A nanobody against a bacterial rhodanese-like protein

Our target is a rhodanese-like domain-containing protein from bacteria, with this sequence: MKELSLEDILRQKTREFLASQLKISAPEFYRAWKEGKAIILDVRSREEANIVKIVPAIHIPLNELPDRWGELPKDKLIAVFCPGKIRAGLAYAFLKTKGFEKVRVLNASLEDLANLERP

The binder is a nanobody, which starts as: EVQLVESGGGVVQPGGSLRLSCAASGFIMKRYRMSWVRQAPGKGPEWVSSIEGPIAILLYADSVKGRFTISRDNSKNTLYLQMNSLRPEDTALYYCAKEKPNRPGEIEYSSQGTLVTVSS

Computed backbone of the complex, before any changes:
Amino acid sequence: MKELSLEDILRQKTREFLASQLKISAPEFYRAWKEGKAIILDVRSREEANIVKIVPAIHIPLNELPDRWGELPKDKLIAVFCPGKIRAGLAYAFLKTKGFEKVRVLNASLEDLANLERP
Amino acid sequence: EVQLVESGGGVVQPGGSLRLSCAASGFIMKRYRMSWVRQAPGKGPEWVSSIEGPIAILLYADSVKGRFTISRDNSKNTLYLQMNSLRPEDTALYYCAKEKPNRPGEIEYSSQGTLVTVSS
Repeated sequence: MKELSLEDILRQKTREFLASQLKISAPEFYRAWKEGKAIILDVRSREEANIVKIVPAIHIPLNELPDRWGELPKDKLIAVFCPGKIRAGLAYAFLKTKGFEKVRVLNASLEDLANLERP
Repeated sequence: EVQLVESGGGVVQPGGSLRLSCAASGFIMKRYRMSWVRQAPGKGPEWVSSIEGPIAILLYADSVKGRFTISRDNSKNTLYLQMNSLRPEDTALYYCAKEKPNRPGEIEYSSQGTLVTVSS
């Protein structure tokens, strides 16, 4: 476990960081999820989650994450979801400062997730 | 051959509960958007709820949020609708539907329907 400061996160080289350390695609996430090695953290508001629910997701609205991050497993990849990825990026940085080593922004829309395994 | 066979309808009092089932054959249910639709006497069809994709993304009509729960058992290829706190306005023919791939909202196959009556 390494707790990164915000400065440490910001100092990472952008190309390598964005390509391999920040984002995870829907297919890559799905392979890990089927093996029990990944979860979705849904940081959308309660109002958004009430309209469209992602069943396996742990739902913690971004504004509650500072008080609820302890609910998250540290032994699994945490793929953070929101539609525009901005809130997910904030959650990513926050969780890195709390010692989560396997955190990625889920680079997928709800449509991408729904279309997994669709011919 | 695609088949959808529903069951679980009946007569209940207001405030009661029913669980509808829809067994599918001929396709792998988790790969598609599956929906419950209802049609009350003298009205057109009304979308109730959907479940979509292997991860299971759930959607509900405003009229049923908090009272109805859609679910799916992938090992049985079966769709469910748990209906709680039923009201007289929930009285309708309920059927399950497989939507066309890549054309959300368009029904490809549907079941024949099961009648749910909520009355004193």

The site combines hydrophobic helix residues, including Tyr30, Trp33, Leu110 and Ala114, with two loops: Val52 to Pro56, and a tail carrying Glu117 and Arg118. Numbering runs sequentially along each chain, without an antibody scheme. Every structure and binding effect here is a computed, presumably reasonable guess rather than a measurement. We compare each variant with the best design so far, the template.

Introduce P54W and what you get is a decline in predicted binding. The binder's Pro54 rests against target Tyr30, Leu116 and Glu117, while the tryptophan variant cannot be placed reliably. A large indole probably fits poorly where a compact, rigid ring sat.

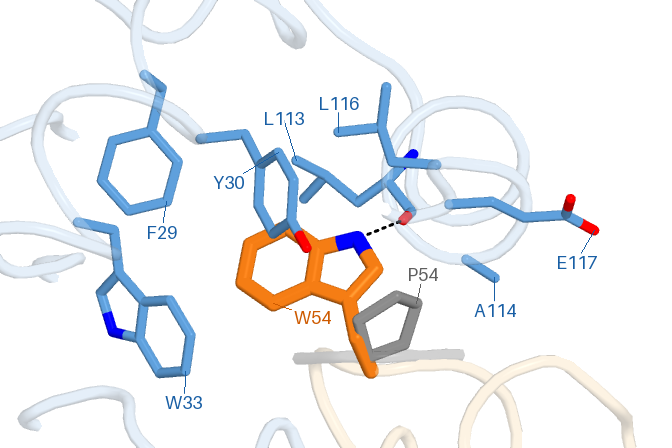
P54W near target Tyr30, Leu116 and Glu117, with the old side chain gray, the new one orange and target residues blue. Throughout, dashed lines are the polar contacts of just the one model drawn; the description keeps to bonds found in a majority of the models.

Looking at R31N+I57L, the predicted binding verdict is unfavorable. In the template, Arg31 lies against target Glu117 and makes a backbone hydrogen bond to Arg118, while binder Ile57 touches target Leu110 and Ala114. The variant has no dependable pose, and we cannot separate the two mutations.

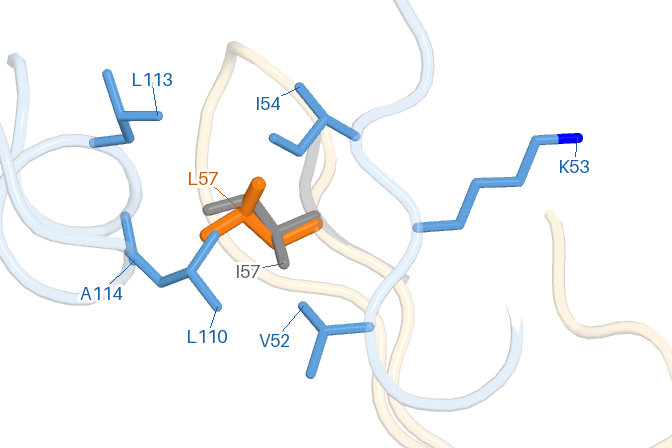
I57L near target Val52, Ile54, Leu110 and Ala114.

For R31F+A56Y, the computed call on binding is unfavorable. Binder Ala56 pairs backbone to backbone with target Val55, and the variant's placement is uncertain. Crowding there, losing the charge at binder position 31, or both could be responsible.

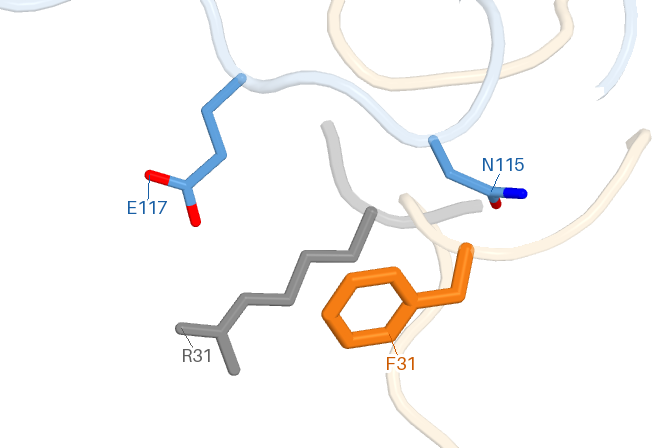
R31F beside target Asn115 and Glu117.

Under I55L, predicted affinity goes up sharply. Binder Ile55 sits among target Tyr30, Trp33, Pro56, Leu113 and Leu116, and leucine keeps all but Tyr30. Moving the branch farther from the backbone may ease the fit in this template, but the contacts alone don't explain the gain. This becomes the template.

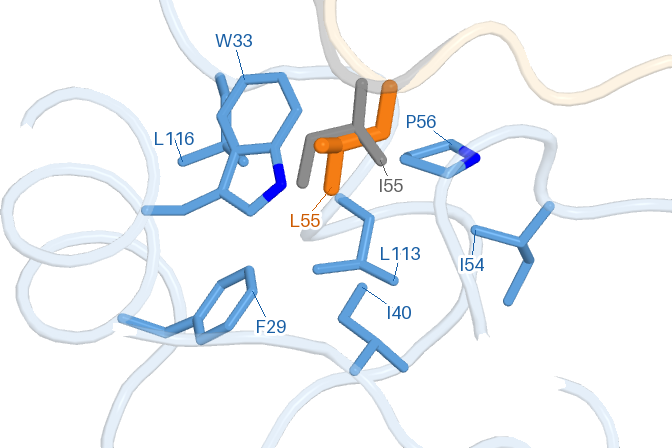
I55L among target Trp33, Pro56, Leu113 and Leu116.

Introduce R31K and modelled binding declines. Binder Arg31 now forms a salt bridge with target Glu117. Lysine keeps the backbone bond to Arg118 and touches Glu117 and Pro119, but loses that bridge. Positive charge alone seems insufficient without arginine's reach and broad guanidinium group.

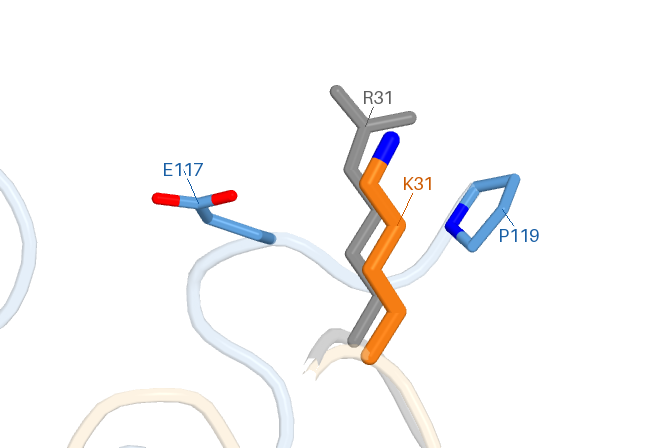
R31K beside target Glu117 and Pro119.

Looking at L58V+N102H, the predicted verdict is favorable. Valine preserves leucine's backbone bond to target Lys53 and its packing against Lys53 and Val55. Histidine just grazes target Pro119, where asparagine had no lasting contact. Elsewhere, binder Arg31 reaches target Pro119, and binder Leu55 reaches target Phe29. We can't credit either mutation alone, and both carry forward.

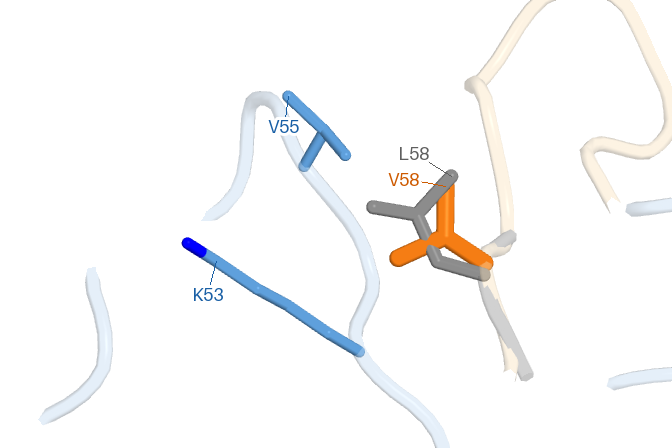
L58V against target Lys53 and Val55.

For R31D, the computed call is strongly unfavorable. Arginine bridged to target Glu117 and touched Pro119; with aspartate, no reliable pose emerges. A short acid facing another acid plausibly turns attraction into repulsion.

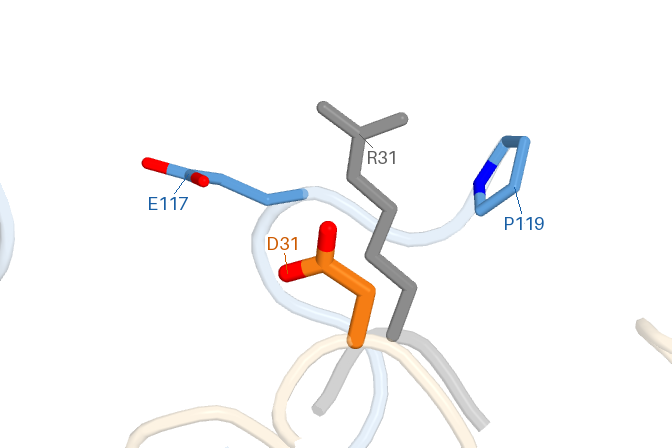
R31D beside target Glu117 and Pro119.

Under G53M, expected affinity goes down steeply. Binder Gly53 only brushes target Ala114, and methionine leaves the complex poorly defined. There may be no room for a side chain, or the loop may need a backbone shape that glycine allows.

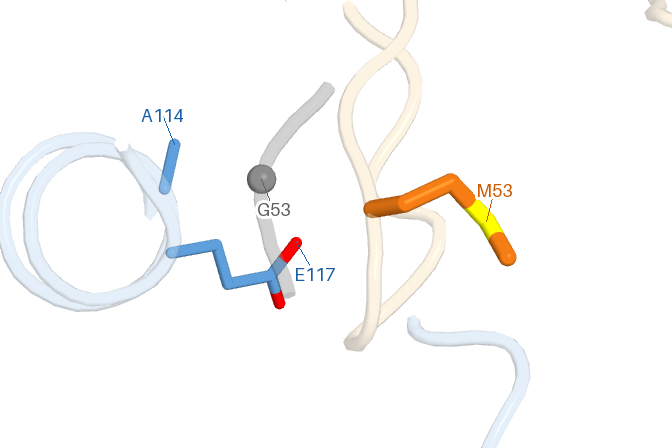
G53M near target Ala114 and Glu117.

Introduce I57L by itself and you get an improvement in predicted binding. Isoleucine touched target Leu110, Leu113 and Ala114. Leucine gives up Leu113 but adds target Val52 and Ile54, apparently tying the helix and loop sides of the site together. It joins the template. The earlier decline with R31N+I57L may therefore reflect R31N, although that template was different.

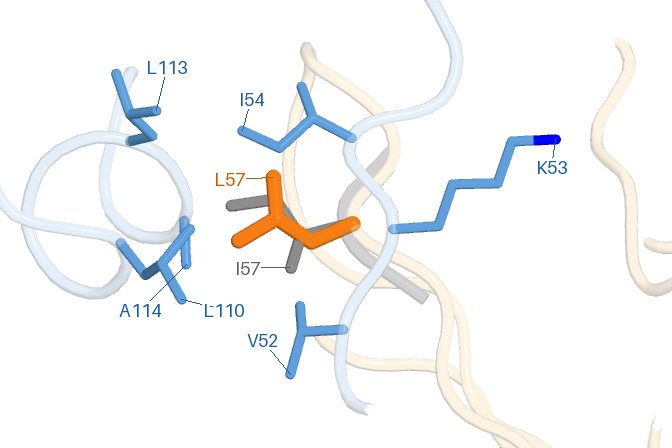
I57L among target Val52, Ile54, Leu110 and Ala114.

Looking at V58I+P101E, the modelled verdict is strongly unfavorable. Isoleucine keeps the backbone bond to target Lys53 but stops packing against it, while glutamate retains proline's contacts with target Arg118. Binder Leu55 trades target Phe29 for Pro56, and binder Ala56 loses its backbone bond to target Val55. That suggests a disturbed backbone pairing, which either mutation might cause.

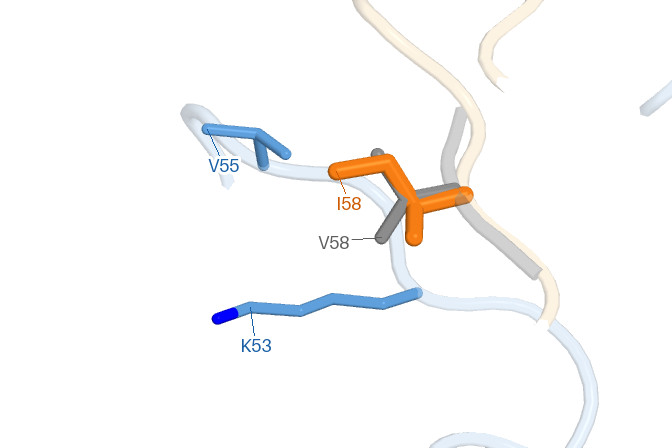
V58I against target Lys53 and Val55.

For L57V, the call is a large loss of predicted binding. Of leucine's four target partners, valine keeps only Ala114, and binder Lys65 loses its hydrogen bond to the backbone of target Asn50. Valine is hydrophobic, but seemingly too short to span this patch.

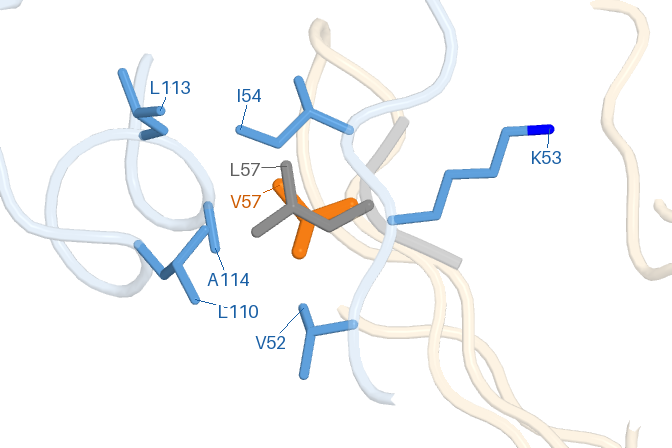
L57V among target Val52, Ile54, Leu110 and Ala114.

Under A56M+V58W, computed affinity drops sharply. Binder Ala56 and Val58 hydrogen-bond to the backbones of target Val55 and Lys53, respectively, and the variant finds no convincing pose. Such close pairing probably leaves little room for bulk at one or both positions.

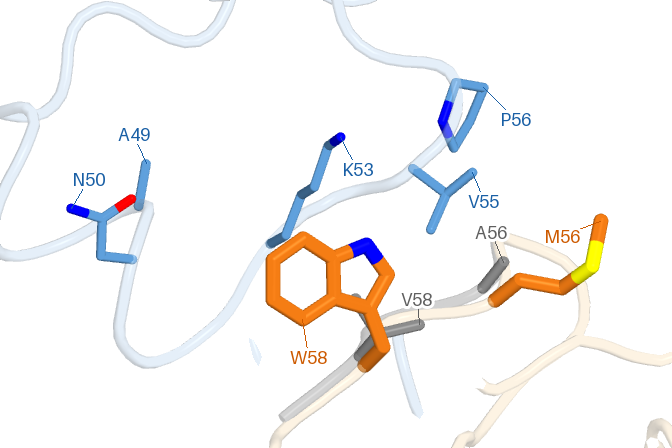
A56M+V58W near target Asn50, Lys53, Val55 and Pro56.

Introduce E52I+V58I and you get a steep decline in predicted binding. Binder Ile52 still touches target Ala114 but cannot make glutamate's salt bridge to Arg118. Binder Ile58 again loses packing against target Lys53, while binder Leu55 picks up target Pro56. The missing bridge is a plausible cost, but both variants containing V58I fare badly, so the blame stays unassigned.

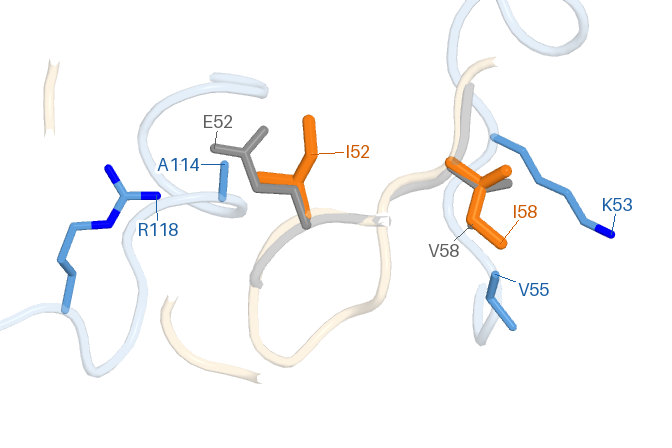
E52I+V58I with target Lys53, Val55, Ala114 and Arg118.

Looking at K30R, the predicted verdict is neutral. Both side chains form a salt bridge with target Glu117, and arginine's extra packing there brings no evident benefit. The template keeps lysine.

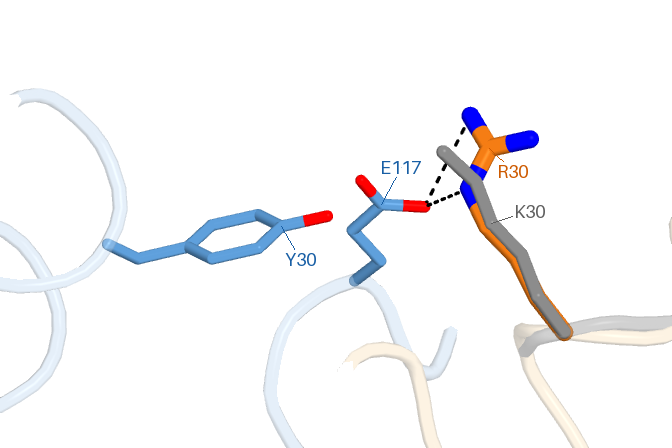
K30R near target Tyr30 and Glu117.

For R31Y, the modelled call is strongly unfavorable. Arginine supplied the salt bridge to target Glu117 and a backbone bond to Arg118, and the tyrosine variant has no trustworthy placement. An uncharged ring cannot form that bridge, which likely matters here as it did with lysine.

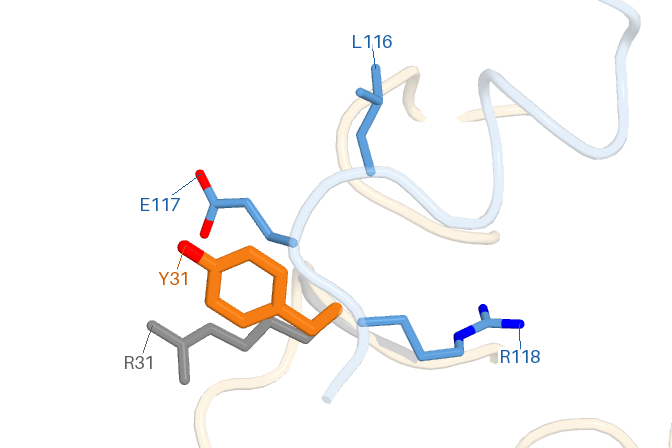
R31Y laid onto the template's pose, beside target Leu116, Glu117 and Arg118.

Under L55I, predicted affinity holds about steady. Isoleucine keeps target Trp33, Leu113 and Leu116 and exchanges Phe29 for Tyr30 and Pro56, while binder Leu57 loses target Val52. Leucine's large earlier advantage thus seems to depend on the surrounding binder residues, which have since changed. The template keeps Leu55.

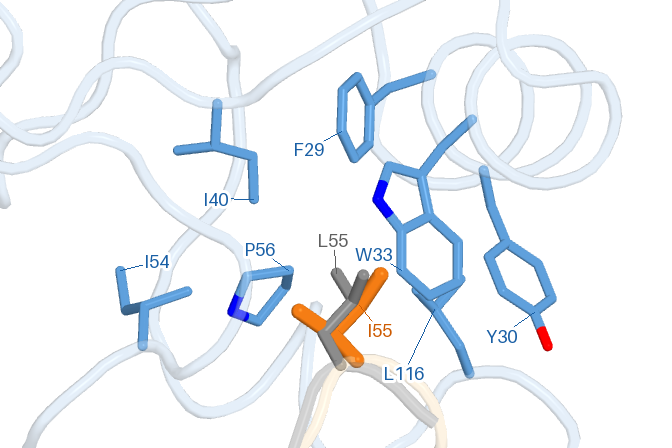
L55I among target Phe29, Tyr30, Trp33, Pro56 and Leu116.

The best design overall carries I55L+I57L+L58V+N102H. It has a confidently modelled interface and is predicted to bind far better than the start. Its sequence is: EVQLVESGGGVVQPGGSLRLSCAASGFIMKRYRMSWVRQAPGKGPEWVSSIEGPLALVLYADSVKGRFTISRDNSKNTLYLQMNSLRPEDTALYYCAKEKPHRPGEIEYSSQGTLVTVSS

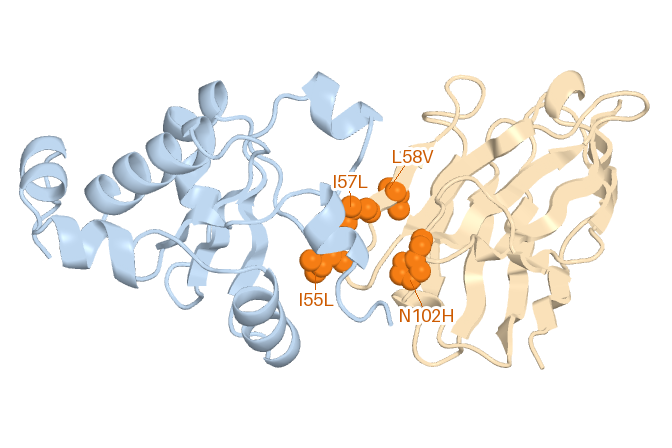
The final complex, with the target pale blue, the binder pale orange and side chains that differ from the start as orange spheres.

So what does this target want? The predictions favor a hydrophobic center with carefully sized side chains. Binder position 54 prefers proline to tryptophan, position 55 takes leucine or, in the final setting, isoleucine against target Trp33, Leu113 and Leu116, and position 57 does best with leucine, reaching from target Val52 and Ile54 to Leu110 and Ala114. Alongside, the binder's compact Ala56 and Val58 pair with the target's backbone.

At the charged tail, the predictions favor arginine at binder position 31 and either lysine or arginine at 30, both facing target Glu117. They also support keeping binder Glu52 and Pro101 against target Arg118, though neither was changed alone. They argue against replacing the binder's Arg31, putting bulk at its positions 53 and 54, or shortening its Leu57. Less certainly, because those mutations came in pairs, they argue against enlarging its Ala56 or Val58.